The target was the epsilon chain of chloroplast ATP synthase, a small subunit of the enzyme that makes ATP during photosynthesis. The binder was an antibody Fv, with both domains numbered sequentially along the chains shown.

Target sequence: MTLNLYVLTPKRILWDSEVKEIILSTASGKIGVLPNHAPIFTGLDIGVLKIRLNDQWFTMTLMGGAARIVNNEITVVAHDGEKGSDIDPQEAQQTLEIAQDS

Starting design: VH: QVQLQQSGAELARPGASVKLSCKASGYTFTNDLISWVKQRTGQGLEWIGENFPGFDYIYHNEKFRGKATLTADKSSSTAYVQLSSLTSEDSAVYFCARAGIITYSVYWGQGTLVTVSA VL: DVLMTQTPLSLPVSLGDQASISCRSSQSVVNLSGKNYLEWYLQKPGQSPKLLIYKASNRASGVPDRFSGSGSGTDFTLKISRVEAEDLGVYYCFQSLDAPLTFGGGTKLEIK

Predicted complex (target, then binder):
Amino acid sequence: MTLNLYVLTPKRILWDSEVKEIILSTASGKIGVLPNHAPIFTGLDIGVLKIRLNDQWFTMTLMGGAARIVNNEITVVAHDGEKGSDIDPQEAQQTLEIAQDS
Amino acid sequence: QVQLQQSGAELARPGASVKLSCKASGYTFTNDLISWVKQRTGQGLEWIGENFPGFDYIYHNEKFRGKATLTADKSSSTAYVQLSSLTSEDSAVYFCARAGIITYSVYWGQGTLVTVSA
Amino acid sequence: DVLMTQTPLSLPVSLGDQASISCRSSQSVVNLSGKNYLEWYLQKPGQSPKLLIYKASNRASGVPDRFSGSGSGTDFTLKISRVEAEDLGVYYCFQSLDAPLTFGGGTKLEIK
Repeated sequence: MTLNLYVLTPKRILWDSEVKEIILSTASGKIGVLPNHAPIFTGLDIGVLKIRLNDQWFTMTLMGGAARIVNNEITVVAHDGEKGSDIDPQEAQQTLEIAQDS
Repeated sequence: QVQLQQSGAELARPGASVKLSCKASGYTFTNDLISWVKQRTGQGLEWIGENFPGFDYIYHNEKFRGKATLTADKSSSTAYVQLSSLTSEDSAVYFCARAGIITYSVYWGQGTLVTVSA
Repeated sequence: DVLMTQTPLSLPVSLGDQASISCRSSQSVVNLSGKNYLEWYLQKPGQSPKLLIYKASNRASGVPDRFSGSGSGTDFTLKISRVEAEDLGVYYCFQSLDAPLTFGGGTKLEIK
């Protein structure tokens, strides 16, 4: 079972593939999404999107936006984003705290 | 069936504005992107911008900043492009096209001819 | 902006010939997930463009298998193995990765 993940920003399409799982940072907390997740449309906080392909996780930092999940299709429209595979967890938390204070 | 029905031909004078429409049917309007494309007679295709109504997302090609303004009306499943301060360079056919995010498919409207003449 | 350069501008052929059209982008059209955001369209006279190929090499629904796309990164090719009369028109490549999205200048496929 897989999900189809599509991540769009105003400048480019960041991601388009089948994935096994994602973890989203939402306004009400983090949510994990596996196949057959109930439909949801949610706003995104500034934070990390985690993507599981098989046994490997990929990360990217998103600067807010929204996500729609329906019928194993995940569409993310973010205000901005960049690859976060090299992000230090402590550094990412500090960046998030600064953005939330602004 | 997915269908994009565009508004009829426009004849306008220089300096005027026109608003072109693209009514979508056969799918949920808020699920996919609508793009606008310009083609002058005998010439190539230019991308004007796109609208993703379900996300209230609009991107305008900077080349068309101040010339073209994209909007959408979710209640009528209709996308619009407004062309302002018309010149002869704006005489063209304008297409809308739906690009499916969930399924990779692209459907085009029939095009709207805009003619700008003195 | 990503510049898309097509060659040739005009391609006269006989029916049954192979045709080959080249498209080169000024920047890579590959995203973070490794997909090539390169499309091919055919526009017949008086008609809207029709999608032939998406993500460089995938045929759209209803497109005959005589059409094939190849290439990656910045260099792409559309081939027609046996040209038929219905294939005549103008072919455009299109990058859909980086806004503003951009078309190539077009290649007119015409009978000798």

The site lay mostly on β-strands. VH faced a largely hydrophobic patch of the target comprising Leu8, Phe41, Ala66, Thr75 and Val77, bordered by Arg68. VL ran along target residues Lys11 to Asp16, where a loop leads into a strand. Below, binder residues are marked VH or VL, and unmarked residues belong to the target. All structures and binding outcomes were computed, and none was measured by experiment.

## Variant 1

VH G100L with VL L97Y appeared to improve predicted binding over the starting design. VL Tyr97 kept the leucine's backbone hydrogen bond with target Ile13 but packed against Arg12 instead, whose long side chain can accommodate an aromatic ring. Next door, VL Asp98 gained a salt bridge to Lys11. Position 100 of VH made no steady contact before or after, so its share of the gain was unclear. This variant became the running best.

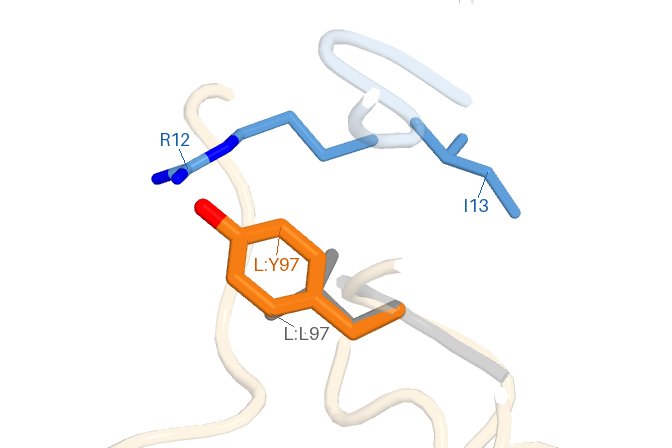
VL L97Y beside target Arg12 and Ile13, with the old side chain gray, the new one orange and target residues blue. Only one of the repeated predictions is pictured each time, with dashes for its possible hydrogen bonds; the text counts only contacts that most of the models share.

## Variant 2

With VL S33M, Y97R and P100E in place, predicted binding was far weaker than for the running best. VL Ser33 had rested on target Trp15 and hydrogen-bonded to the Asp16 backbone, a bond that a methionine side chain is poorly equipped to make. VL Arg97 might also have been repelled by Arg12. The complex could not be modelled reliably, so both explanations remained tentative.

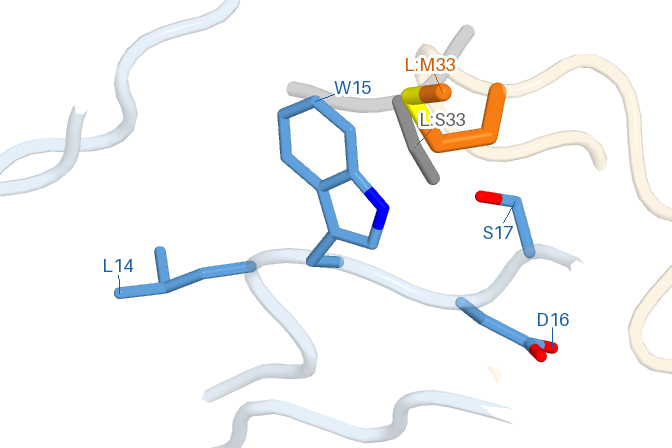
VL S33M near target Leu14, Trp15, Asp16 and Ser17.

## Variant 3

Against the running best, VH N31L with VL S96D likely lost on predicted binding. VH Leu31 lay against target Arg68 without the backbone hydrogen bond seen with asparagine. VL Asp96 lacked the serine's faint contact with Ile13, and farther along that loop VL Asp98 lost its salt bridge to Arg12. The new packing apparently did not repay the lost polar contacts.

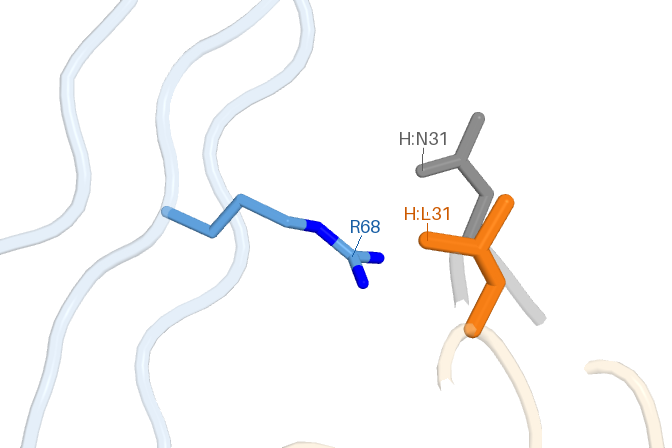
VH N31L beside target Arg68.

## Variant 4

Once VH G54F and VL D98Y were made, the binder was expected to grip more loosely than the running best. VH Phe54 packed against target Phe41 and Arg68, where glycine had only grazed Phe41. VL Tyr98 lay against Arg12, but a neutral ring could not reproduce the aspartate's salt bridges to Lys11 and Arg12. Losing that charge pairing was a plausible cost.

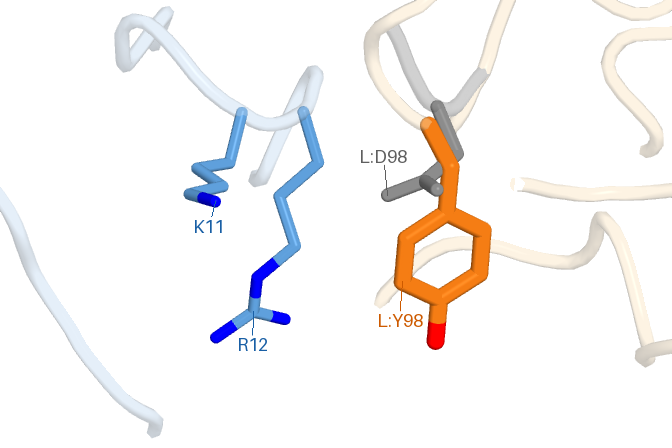
VL D98Y beside target Lys11 and Arg12.

## Variant 5

In the variant with VH T28D, L33I and I101L, the modelled interaction was strengthened. VH Ile33 came into light contact with target Leu8, while VH position 28 remained without a steady partner. VH Leu101 only brushed Tyr6, whereas isoleucine had packed against Tyr6, Leu8 and Ile13. These contacts did not explain the gain. All three replacements were carried forward.

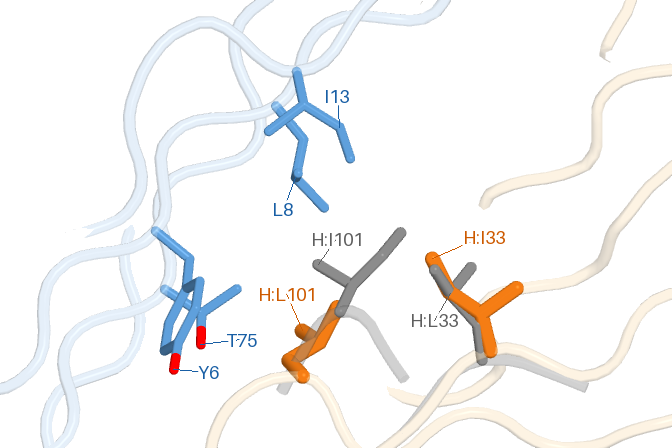
VH I101L and L33I near target Tyr6, Leu8, Ile13 and Thr75.

## Variant 6

The binder carrying VH A99D, VL V29L and VL L101K was predicted to outperform the running best. None of these positions touched the target steadily, before or after. An indirect effect on loop shape was possible, but the contacts gave no explanation. This variant became the running best.

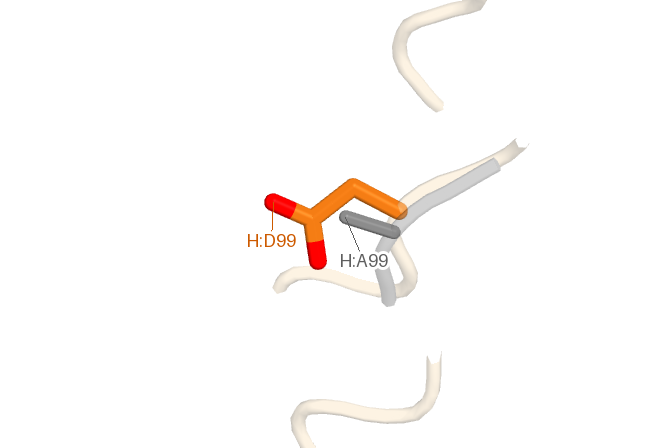
VH A99D, with no target residue close enough to be drawn.

## Variant 7

VH F52L and F55N with VL D98N appeared to impair predicted binding severely, and no dependable binding arrangement emerged. VH Phe52 had covered target Leu8, Thr75 and Val77, while VH Phe55 had spanned Phe41, Ala66, Arg68, Thr75 and Val77. Smaller side chains, one of them polar, probably covered this hydrophobic patch poorly. The same variant also removed the charge facing Lys11 and Arg12.

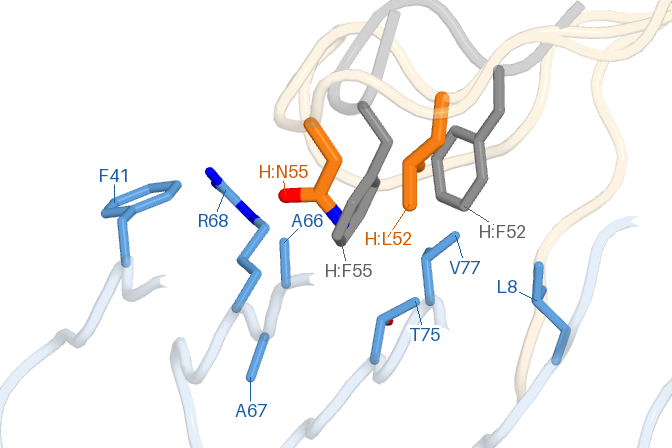
VH F55N and F52L near target Leu8, Phe41, Arg68, Thr75 and Val77.

## Variant 8

With VH T30V, VH F55R and VL N31S in place, computed binding was much weaker than for the running best. The position of the binder was again uncertain. Arginine would have brought positive charge onto the hydrophobic patch beside target Arg68, a likely mismatch. The other replacements also altered contact residues: VH Thr30 had bonded to Arg68 through its backbone, and VL Asn31 to the backbone of Leu14.

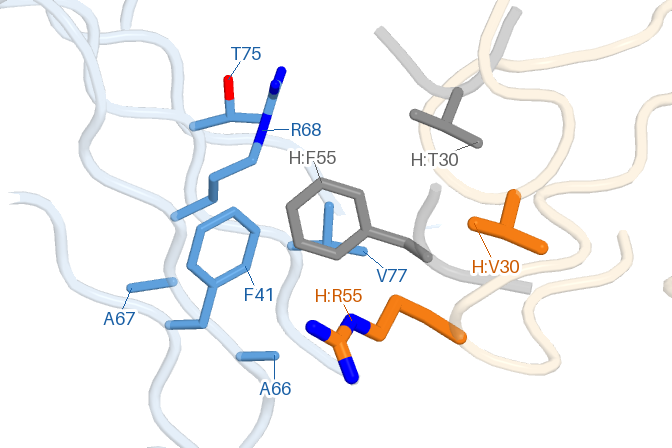
VH F55R and T30V near target Phe41, Ala66, Arg68 and Val77.

## Variant 9

Against the running best, VH N31Q with VL S33V and D98W lost heavily on predicted binding. VH Gln31 preserved the backbone bond to target Arg68. VL Val33 still met Trp15 but had no hydroxyl for the Asp16 backbone, and VL Asn31 and Leu32 both lost their hydrogen bonds to Leu14. VL Trp98 gave up the salt bridges. The damage thus seemed concentrated in VL.

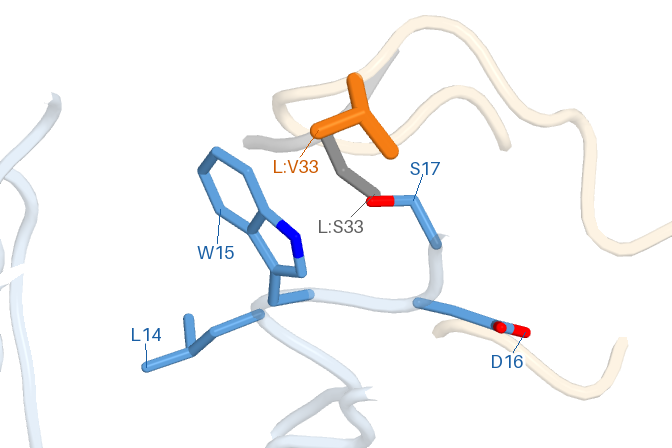
VL S33V near target Leu14, Trp15, Asp16 and Ser17.

## Variant 10

Once VH F52D, VL L32A and VL A99S were made, the predicted grip was far looser than that of the running best. VL Leu32 had packed against target Leu14, Trp15, Phe58 and Lys83 while pairing with the Leu14 backbone. Alanine only skimmed Leu14 and Lys83. VH Asp52 traded hydrophobic packing for a salt bridge to Arg68, and VL Ser99 added a hydrogen bond to the Pro10 backbone. These polar gains apparently could not offset the loss of two hydrophobic anchors.

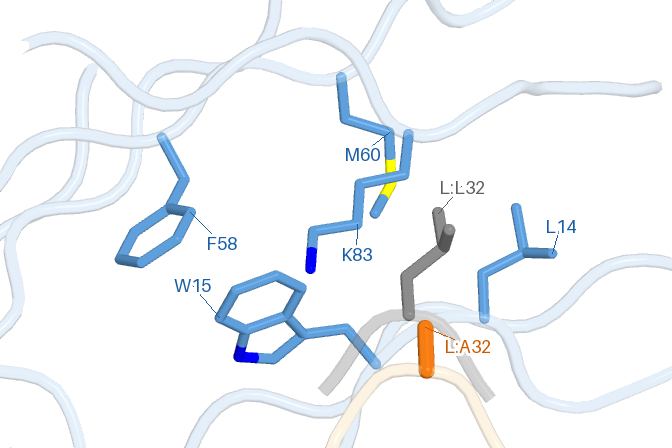
VL L32A near target Leu14, Trp15, Phe58 and Lys83.

## Variant 11

In the variant with VH G54E, VH I102T and VL L32A, the modelled interaction was weakened. VH Glu54 formed a salt bridge with target Arg68, while VH Thr102 kept contact with Glu73 but lost Tyr6. VL Ala32 retained only Lys83, and VL Asn31 again let go of Leu14. This recurrence suggested that the leucine helped seat its whole loop.

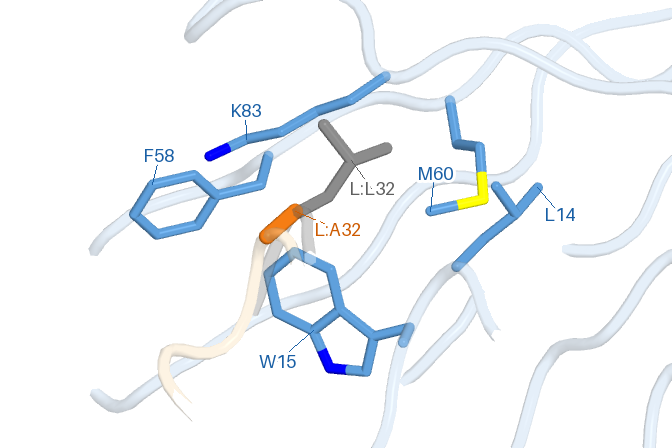
VL L32A near target Leu14, Trp15, Phe58, Met60 and Lys83.

## Variant 12

The binder carrying VL N31L, L32W and K35S was predicted to underperform the running best. VL Leu31 packed along target Ile13 to Asp16, and VL Trp32 met Trp15 and Lys83, but neither kept its predecessor's hydrogen bond to Leu14. VL Ser35 also lost the lysine's bond to the Asp16 backbone. Hydrophobic bulk seemed a poor substitute for hydrogen bonding along this strand.

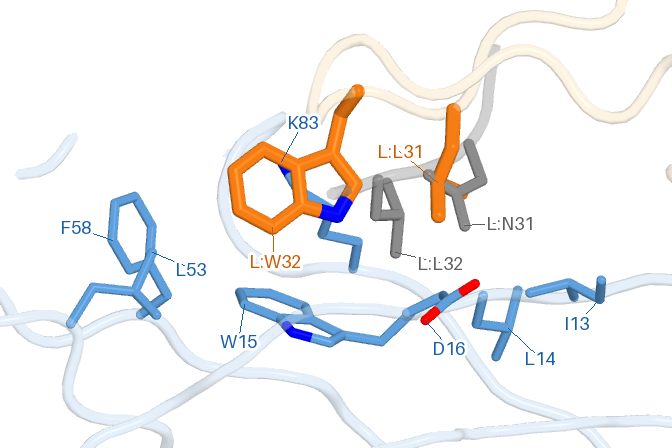
VL L32W and N31L near target Ile13, Leu14, Trp15, Asp16, Phe58 and Lys83.

## Variant 13

VH G54K with VH Y57F appeared to impair predicted binding greatly. VH Phe57 lay against target Pro10 as tyrosine had. VH Lys54 reached Phe41 and Arg68, while VH Thr30 and Phe55 both lost contact with that arginine. Crowding or charge repulsion might have disturbed Arg68, although a role for the missing tyrosine hydroxyl could not be excluded.

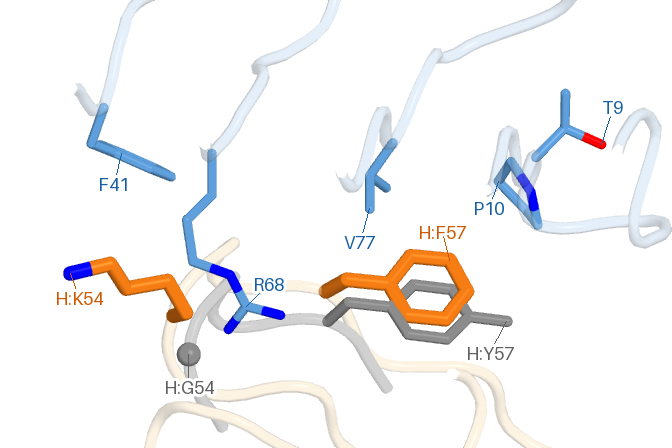
VH Y57F and G54K near target Pro10, Phe41, Arg68 and Val77.

## Variant 14

With VL S33F, K55N and D98Y in place, predicted binding was weaker than for the running best. VL Phe33 packed against target Trp15 and Ser17 but lost the bond to the Asp16 backbone. VL Asn55 lacked the lysine's salt bridge to Asp16, and VL Tyr98 lacked those to Lys11 and Arg12. Each replacement removed a polar link, and any could have contributed.

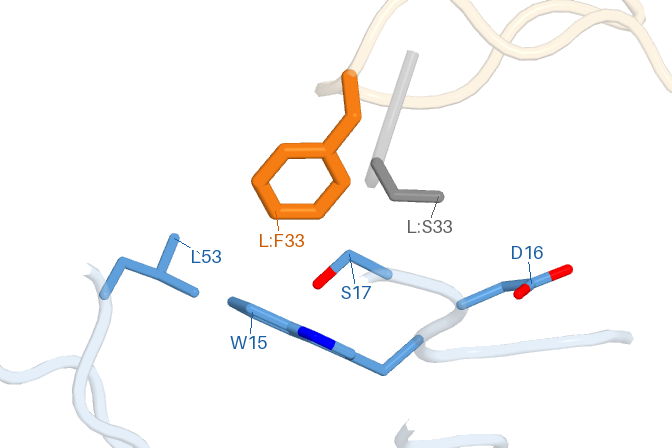
VL S33F near target Trp15, Asp16 and Ser17, with the old binder superimposed on the new pose.

## Variant 15

Against the running best, VH F52Y and F55W with VL Y37W likely lost on computed binding. VH Trp55 covered the old patch plus target Ala67, and VL Trp37 preserved the contacts with Ile13 and Asp16. However, VH Tyr52 lost Thr75, VH Asn31 lost its bond to Arg68, and VL Asn31 bonded to Asp16 instead of Leu14. The larger rings might have shifted the fit.

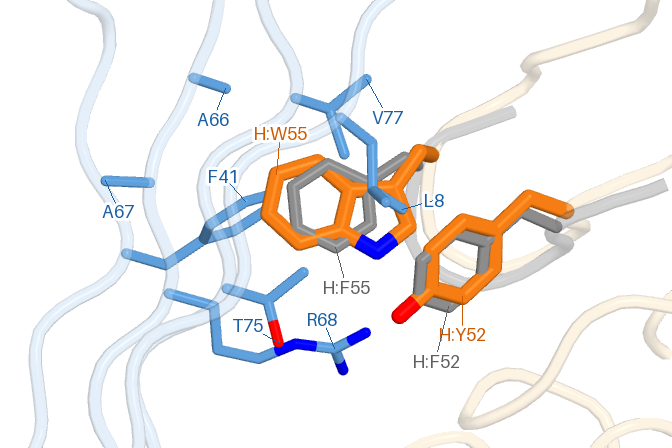
VH F55W and F52Y near target Leu8, Phe41, Ala67, Arg68, Thr75 and Val77.

## Variant 16

Once VH I33R, VL S33W and VL Y97L were made, the binder was expected to hold far more loosely than the running best. VL Trp33 bonded to the target Leu14 backbone and packed against Trp15, Phe58 and Lys83, the usual partners of VL Leu32. VL Asn31 and Leu32 lost their own bonds to Leu14, suggesting that the loop had slipped. VL Leu97 gave up packing on Arg12, and VH Arg33 placed a charge near hydrophobic Leu8.

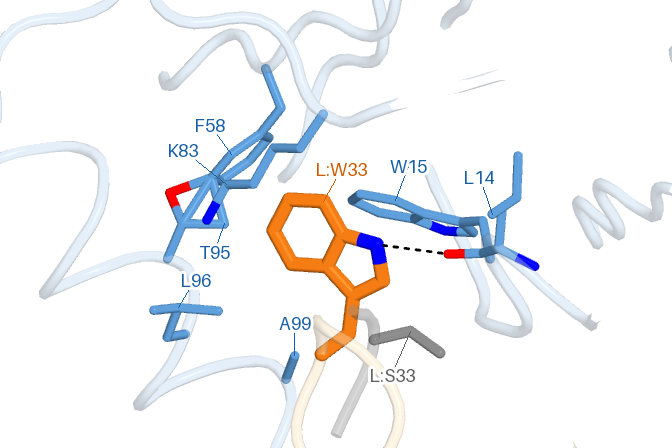
VL S33W near target Leu14, Trp15, Phe58 and Lys83.

## Variant 17

In the variant with VH I102G, VH V106I and VL Y37F, the predicted interaction was strengthened. VL Phe37 kept its packing on target Ile13 and Asp16 but lost the hydrogen bond to Asp16, which was therefore dispensable in this combination. VH Gly102 gave up packing on Tyr6 and Glu73, and VH position 106 had no steady contact either way. The contacts did not account for the gain. All three replacements were carried forward.

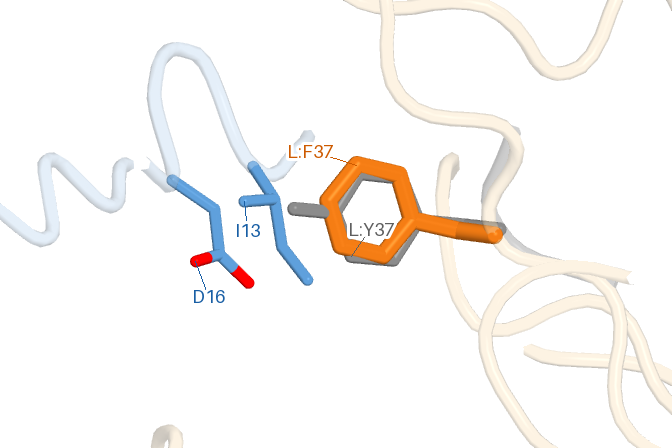
VL Y37F beside target Ile13 and Asp16.

## Variant 18

The binder carrying VH Y57V and VL N31W was predicted to fall far below the running best. VH Val57 touched target Val77 rather than Pro10. VL Trp31 packed along Leu14 to Asp16 but lost the asparagine's bonds to the Ile13 and Leu14 backbone. VL Leu32 and Ser33 lost their hydrogen bonds too, suggesting that the large ring had pushed the loop out of register.

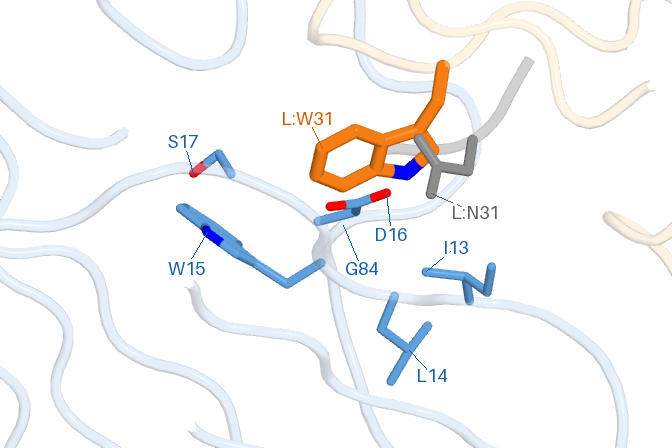
VL N31W near target Ile13, Leu14, Trp15 and Asp16.

## The overall best design

Variant 17 was the overall best, with a confidently modelled interface and far stronger predicted binding than the starting design. It carried VH T28D, L33I, A99D, G100L, I101L, I102G and V106I, together with VL V29L, Y37F, L97Y and L101K.

Final design: VH: QVQLQQSGAELARPGASVKLSCKASGYDFTNDIISWVKQRTGQGLEWIGENFPGFDYIYHNEKFRGKATLTADKSSSTAYVQLSSLTSEDSAVYFCARDLLGTYSIYWGQGTLVTVSA VL: DVLMTQTPLSLPVSLGDQASISCRSSQSLVNLSGKNFLEWYLQKPGQSPKLLIYKASNRASGVPDRFSGSGSGTDFTLKISRVEAEDLGVYYCFQSYDAPKTFGGGTKLEIK

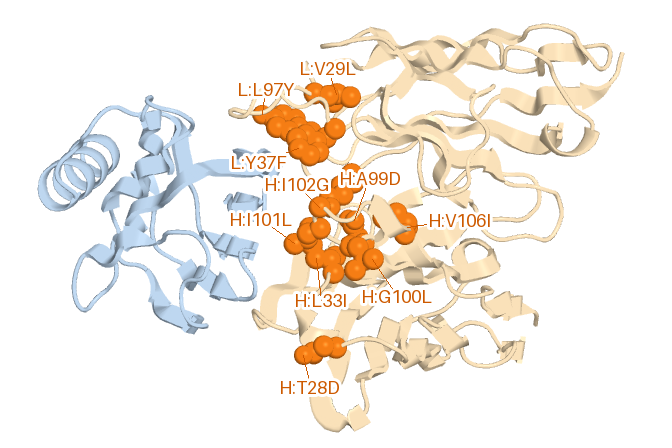
The final complex, with the target pale blue, the binder pale orange and side chains that differ from the start shown as orange spheres.

## What the predictions favored

Because replacements always came in groups, these preferences were inferred from recurring patterns. Gains came with changes around a preserved core of contacts, often at positions that hardly touched the target.

In VH, the predictions favored phenylalanine at positions 52 and 55 over the target patch of Leu8, Phe41, Ala66, Thr75 and Val77. They also favored keeping VH Tyr57 against Pro10, glycine at VH position 54, and the backbone bonds from VH Thr30 and Asn31 to Arg68. Variants with smaller, charged or larger replacements for the two phenylalanines all fared worse, as did those adding a salt bridge to Arg68.

In VL, they favored close hydrogen bonding to the target backbone from Lys11 to Asp16. This relied on small polar side chains at VL Asn31 and Ser33, with VL Leu32 between them reaching Trp15, Phe58 and Lys83, and on backbone pairing by VL Tyr97 and Ala99. Phenylalanine sufficed at VL position 37. Complementary charges lay at both ends, with VL Asp98 facing Arg12 and VL Lys55 facing Asp16. The changes to avoid were removing those charges, shrinking or enlarging VL Leu32, and trading hydrogen bonds along the strand for hydrophobic bulk.